# Fitting a nanobody to a serralysin C-terminal domain

How does a binder grip a surface that mixes acidic side chains, small polar groups and exposed hydrocarbon? Burying the hydrocarbon is favorable, but each polar group taken out of water needs a new partner. That was the problem posed by a peptidase M10 serralysin C-terminal domain-containing protein from Alphaproteobacteria.

Target: MGNAGANTLNGGAGADLLYGRAGNDTFVFSTALGSSNIDRLTDFAADDTIQLARDGFTALSAGDLASSAFKDLGNTGAVVDSNDRILYNHDTGALSYDADGSGTAKTAIQFAVIDTKVMLTHADFLVA

Starting nanobody: QVQLVESGGGSAQPGGSLRLSCAVSGSLSNIVAAGWFRQAPGKQRELVARILTDEGIINYADSVKGRFTISRDNGWNTVYLQSNSLKPEDSAVYYCNVKKFSPELIELYHYWGQGTQVTVSS

A script chose the mutations and applied them to the running best. All structures and binding effects here came from computer predictions of the interface, and none was measured. Residues are numbered sequentially along each chain, not by an antibody scheme.

Step 1. V32I lengthened a CDR1 side chain whose contacts were unknown, since the starting nanobody could not be placed reliably on the target. The variant was predicted to bind better and was kept. Ile32 rested against target Ala123, so the extra carbon may have helped seat the loop.

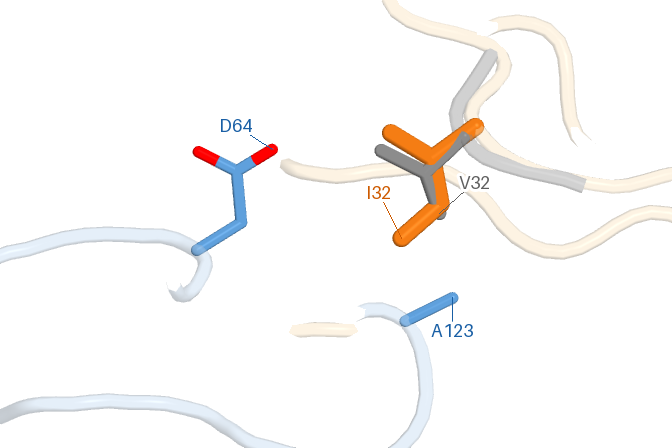
V32I beside target Asp64 and Ala123, with the old side chain in gray, the new one in orange and target residues in blue. In every panel, a dashed line is a polar contact in that particular model; the text follows the consensus of the predictions, so the two can differ.

Step 2. L52N replaced a CDR2 leucine touching target Thr121 and Ala123, while K99R replaced a CDR3 lysine bonded to the target's Ala123 backbone and salt-bridged to its Asp124. The pair was expected to improve binding and was carried forward. Asn52 hydrogen-bonded to target His122, and Arg99 kept the lysine's interactions while reaching target Thr49. Better polar pairing at either position could explain the gain.

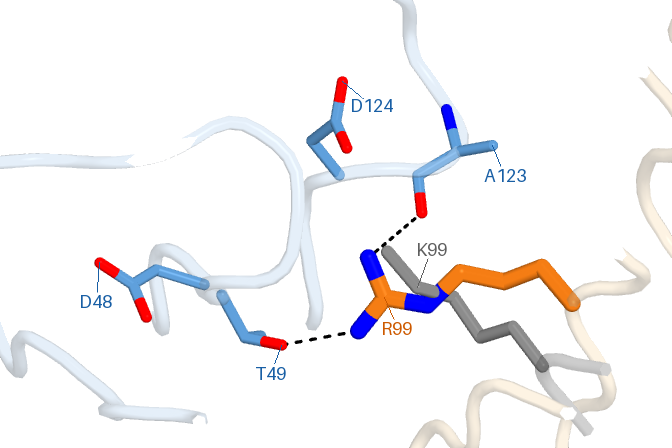
K99R with target Thr49, Ala123 and Asp124.

Step 3. I57T changed a CDR2 residue that grazed target Ser67, and F101Q removed a CDR3 ring lying against target Gly63, Asp64 and Leu126. In the prediction, they made the binder far less sticky and were dropped. No dependable pose emerged. Lost nonpolar contact at position 101 was a plausible cause, though neither mutation was tested alone.

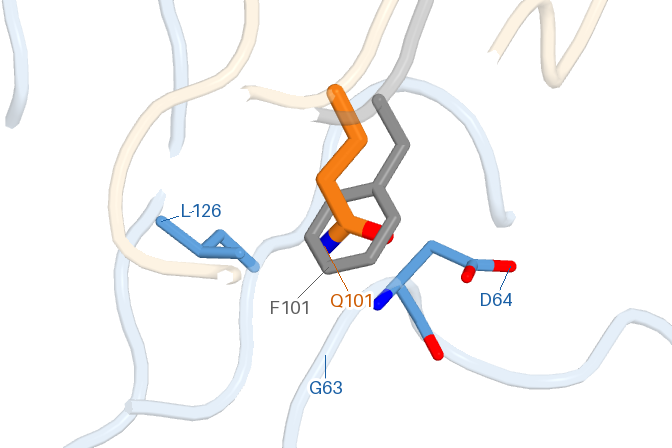
F101Q with target Gly63, Asp64 and Leu126.

Step 4. R50L replaced a CDR2 arginine that hydrogen-bonded to the target's Thr121, touched its Ala123 and formed a salt bridge with its Asp124. As modelled, the variant looked like a worse binder than the running best. Leu50 merely leaned on target Thr121, probably a poor trade for charge pairing and a hydrogen bond. Arg50 stayed.

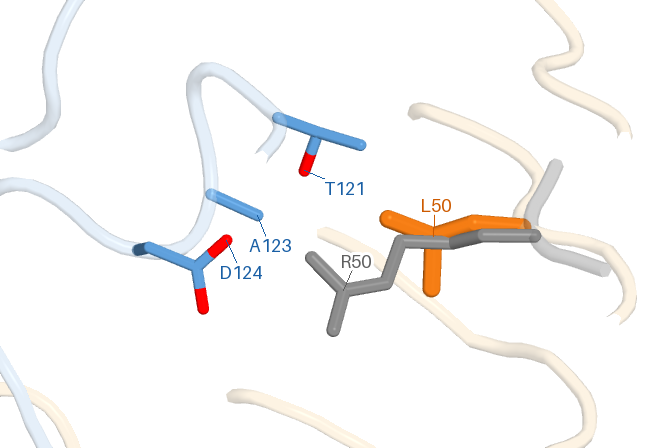
R50L with target Thr121, Ala123 and Asp124.

Step 5. L108F enlarged a CDR3 side chain resting on target Leu126. The variant was predicted to bind worse and was set aside. The ring added contacts with target Thr49, Asp64, Ala123 and Phe125, but binder Arg99 lost its bond to target Thr49. In this background, the ring may have disturbed its neighbors more than it helped.

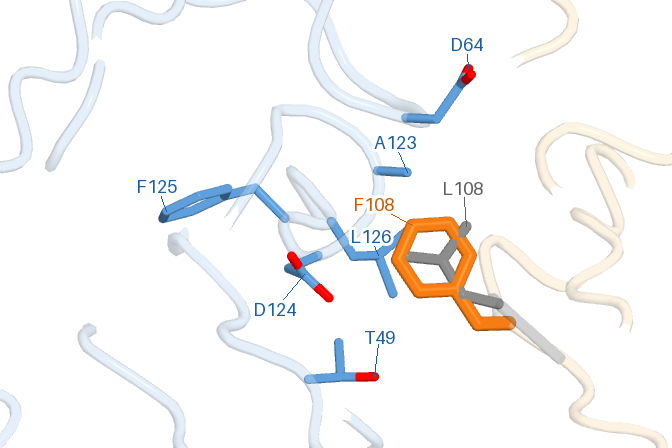
L108F with target Thr49, Asp64, Phe125 and Leu126.

Step 6. R50V and R99H replaced the arginines that formed salt bridges with target Asp124. Together they were expected to weaken binding greatly and were rejected. The variant could not be placed with confidence. Valine is neutral and histidine usually is, so the acid probably lost its positive partners.

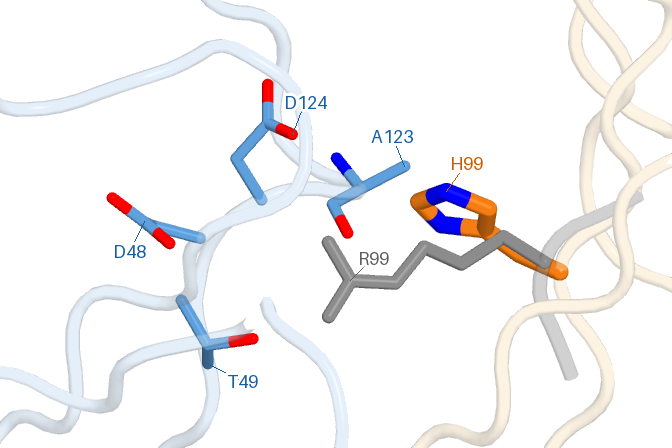
R99H, laid onto the earlier design's pose, with target Thr49, Ala123 and Asp124.

Step 7. N52E, F101N, I106F and H110W changed residues that contacted, respectively, the target's His122, its Gly63 region, its Ala128 and its Asp47. The set left the binder far less sticky in the prediction and was discarded. With no reliable pose, the cause stayed unclear, although adding a negative charge near an acidic surface may have contributed.

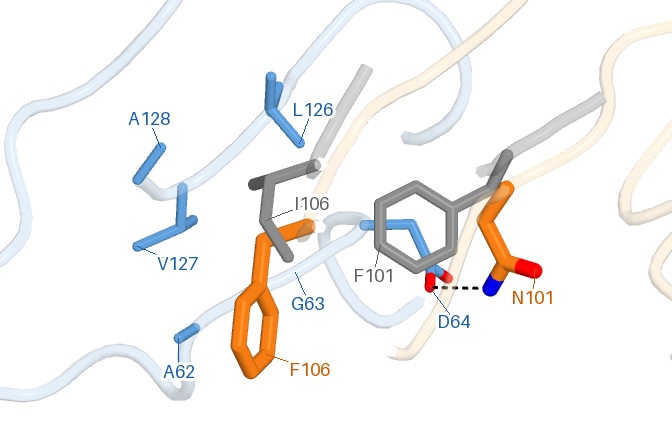
I106F and F101N with target Gly63, Asp64, Leu126 and Ala128.

Step 8. N52R replaced the asparagine bonded to target His122, and F101L shrank the side chain covering target Gly63, Asp64 and Leu126. The computed result looked far worse than the running best, so the pair was dropped. No trustworthy pose remained. Arginine may have been too long for the space, but its effect could not be separated from the leucine's.

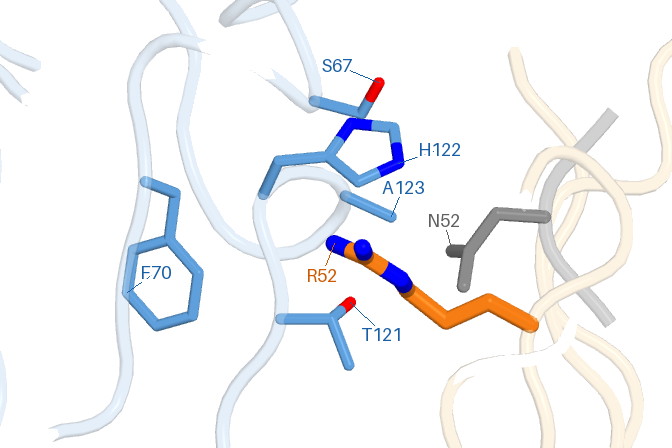
N52R with target Ser67, Thr121, His122 and Ala123.

Step 9. E55D shortened a CDR2 acid that had no consistent target contact, and H110Q replaced a CDR3 histidine bonded to the backbone of target Asp47. The variant was predicted to bind far better and became the running best. Asp55 hydrogen-bonded to target Ser67, while Gln110 kept the backbone bond and reached target Asn24. Either or both may have placed a polar group at a more suitable distance.

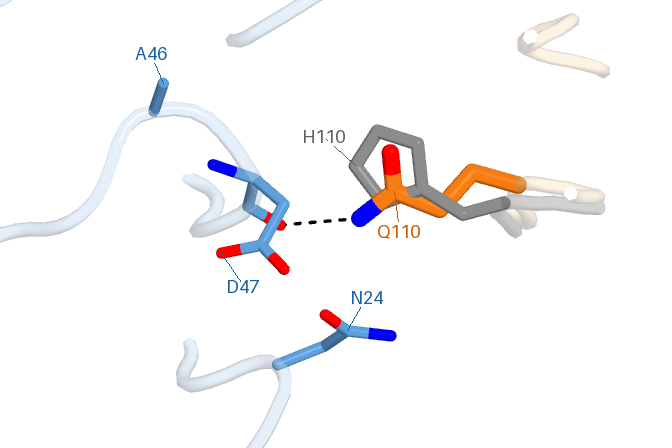
H110Q with target Asn24, Ala46 and Asp47.

Step 10. L105R put a charge at a CDR3 position with no lasting target contact. It was expected to leave binding about as it was and was not kept. Arg105 found no steady partner either, which likely explained the indifference.

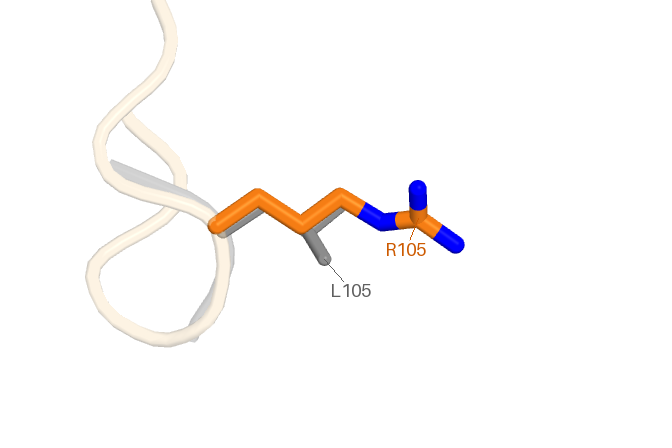
L105R, with no target residue near enough to draw.

Step 11. I58A trimmed a CDR2 residue with no steady target contact, while F101L, I106L and L108F changed CDR3 residues along the target's Gly63, Asp64 and Phe125 to Ala128 stretch. The combination made the modelled binder stickier and was adopted. Leu101 touched target Gly63, Leu106 met target Ala62 and Ala128, and Phe108 covered target Thr49, Asp64, Phe125 and Leu126. Ala58 stayed out of contact. L108F had lost on its own, so context mattered: perhaps the smaller residue at 101 made room for the ring at 108.

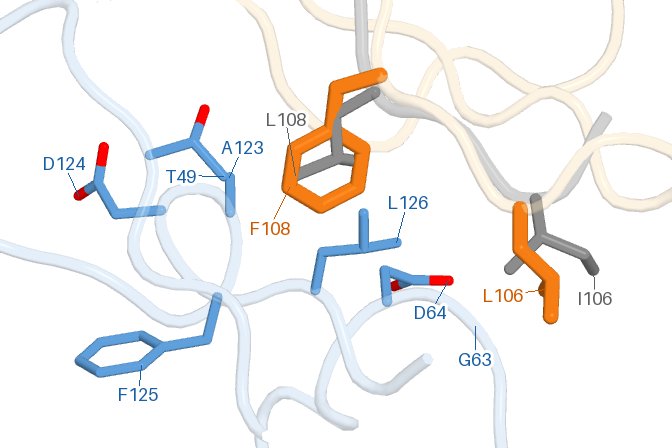
L108F and I106L with target Thr49, Asp64, Phe125 and Leu126.

Step 12. E107R reversed the charge of a CDR3 residue that only brushed target Leu126. In the prediction, it looked like neither a better nor a worse binder than the running best. Arg107 made the same glancing contact, apparently too peripheral for its charge to matter. Glu107 stayed.

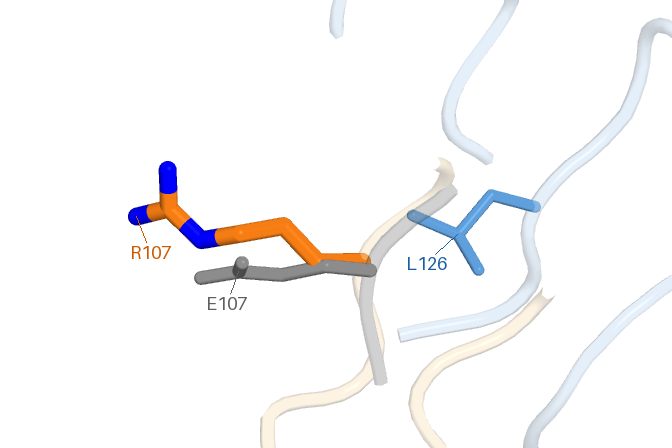
E107R with target Leu126.

Step 13. P103R replaced a CDR3 proline lacking any regular target contact, alongside E107R at the edge of target Leu126. The variant was predicted to bind about equally well and was not adopted. Arg103 bonded to the target's Ala62 backbone and formed a salt bridge with its Asp64, while Arg107 remained marginal. These contacts did not explain the absence of a gain.

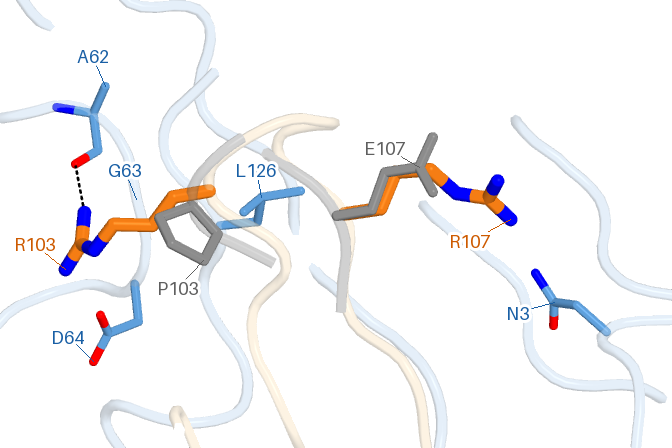
P103R and E107R with target Ala62, Asp64 and Leu126.

Step 14. A33W and N59W put tryptophans in place of a CDR1 alanine grazing target Ala123 and a CDR2 asparagine resting on target Thr121. They were expected to weaken binding and were dropped. Trp33 still hardly touched the target, and Trp59 met its Ala46 and Met119. The pose shifted, and binder Arg50 lost its bond to target Thr121, suggesting that the added bulk displaced a better arrangement.

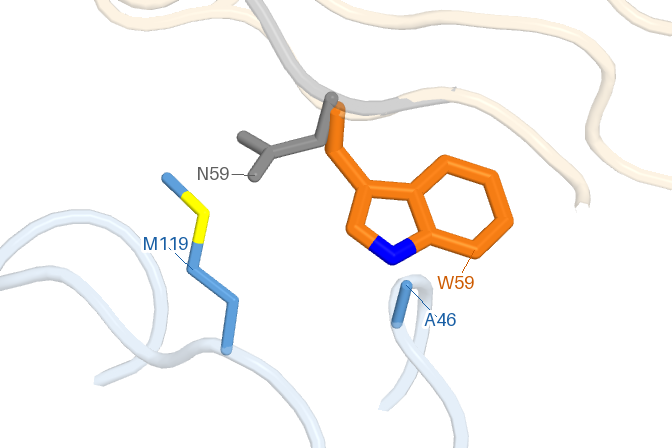
N59W with target Ala46 and Met119, the old binder laid onto the new pose.

Step 15. I32V and R99K restored starting residues at positions contacting target Ala123, while N52V and D54E changed the hydrogen-bond partners of target His122 and Ser67. The set made the binder less sticky in the prediction and was rejected. Val32 lost target Ala123, Val52 could not hydrogen-bond to target His122, and Lys99 lacked arginine's bonds to target Asp47 and Thr49. Glu54 left target Ser67 and approached the like-charged target Asp64. Any of these could have contributed.

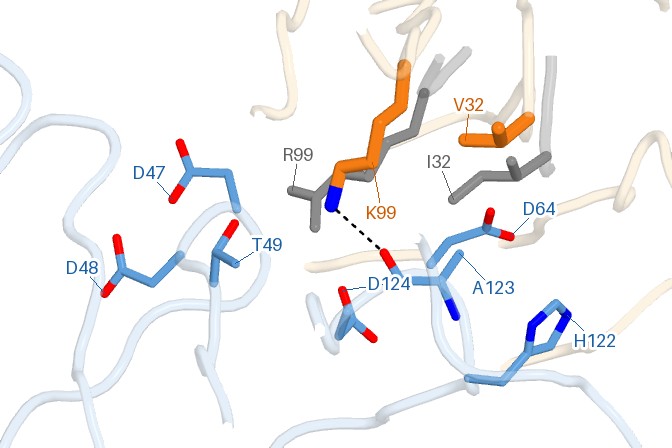
R99K and I32V with target Asp47, Thr49, Asp64, Ala123 and Asp124.

Step 16. P103R, now alone, again replaced the proline that had no steady partner. The modelled variant looked no better or worse than the running best, so Pro103 stayed. The salt bridge to target Asp64 reappeared. Its benefit may have been offset by the cost of shedding water or by losing proline's rigidity.

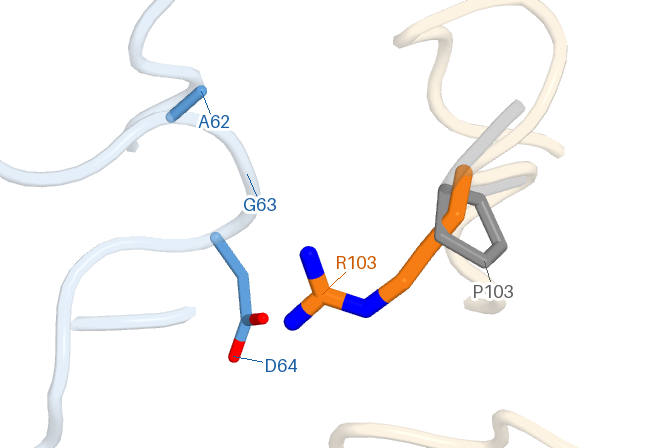
P103R with target Ala62, Gly63 and Asp64.

Step 17. I32H, R50L and N59V changed residues that together contacted target Asp64, Thr121, Ala123 and Asp124, and E107P changed one skimming target Leu126. The variant was predicted to bind far worse and was discarded. It had no reliable pose. R50L had already hurt alone and was a likely contributor, but the others could not be cleared.

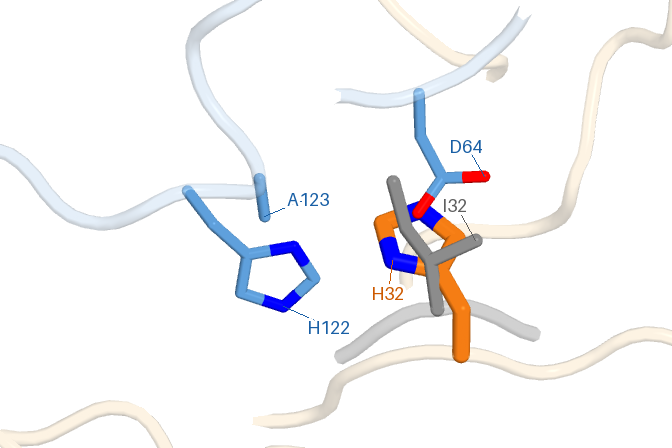
I32H, laid onto the earlier design's pose, with target Asp64, His122 and Ala123.

Step 18. Y109L removed a CDR3 ring with no persistent target contact. It was expected to leave binding essentially unchanged and was not kept. Leu109 also stayed out of contact, and a new touch between binder Phe108 and target Ala123 apparently added little.

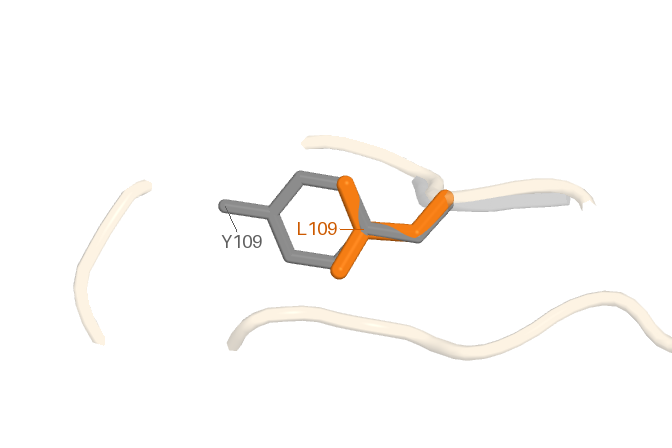
Y109L, with no target residue close enough to show.

The best design overall came from step 11 and was predicted to bind far better than the start, with a confidently modelled interface. It carried V32I, L52N, E55D, I58A, K99R, F101L, I106L, L108F and H110Q.

Final nanobody: QVQLVESGGGSAQPGGSLRLSCAVSGSLSNIIAAGWFRQAPGKQRELVARINTDDGIANYADSVKGRFTISRDNGWNTVYLQSNSLKPEDSAVYYCNVRKLSPELLEFYQYWGQGTQVTVSS

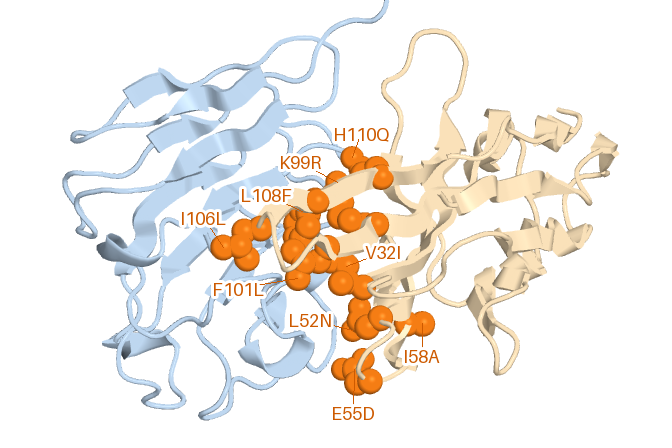
The final complex, with the target in pale blue, the binder in pale orange and side chains that differ from the start as orange spheres.

What did this target want from a binder? The predictions favored arginines at binder positions 50 and 99, pairing with target Asp124 and hydrogen-bonding around it. Nearby they favored Ile32 against target Ala123 and compact polar side chains: Asn52 for target His122, Asp54 and Asp55 for target Ser67, and Gln110 for the backbone of target Asp47. Binder Leu101, Leu106 and Phe108 supplied nonpolar cover around target Gly63, Leu126 and Ala128, and are best treated as a set. Most of these choices were tested in groups, so their individual shares remain uncertain.

The predictions argued against removing the positive partners of target Asp124, and against combinations that put tryptophans at binder positions 33 and 59, a charge at 52 or a polar residue at 101. Arginines at 103, 105 and 107 brought no predicted gain: even on this acidic surface, the value of a positive charge depended on where it sat.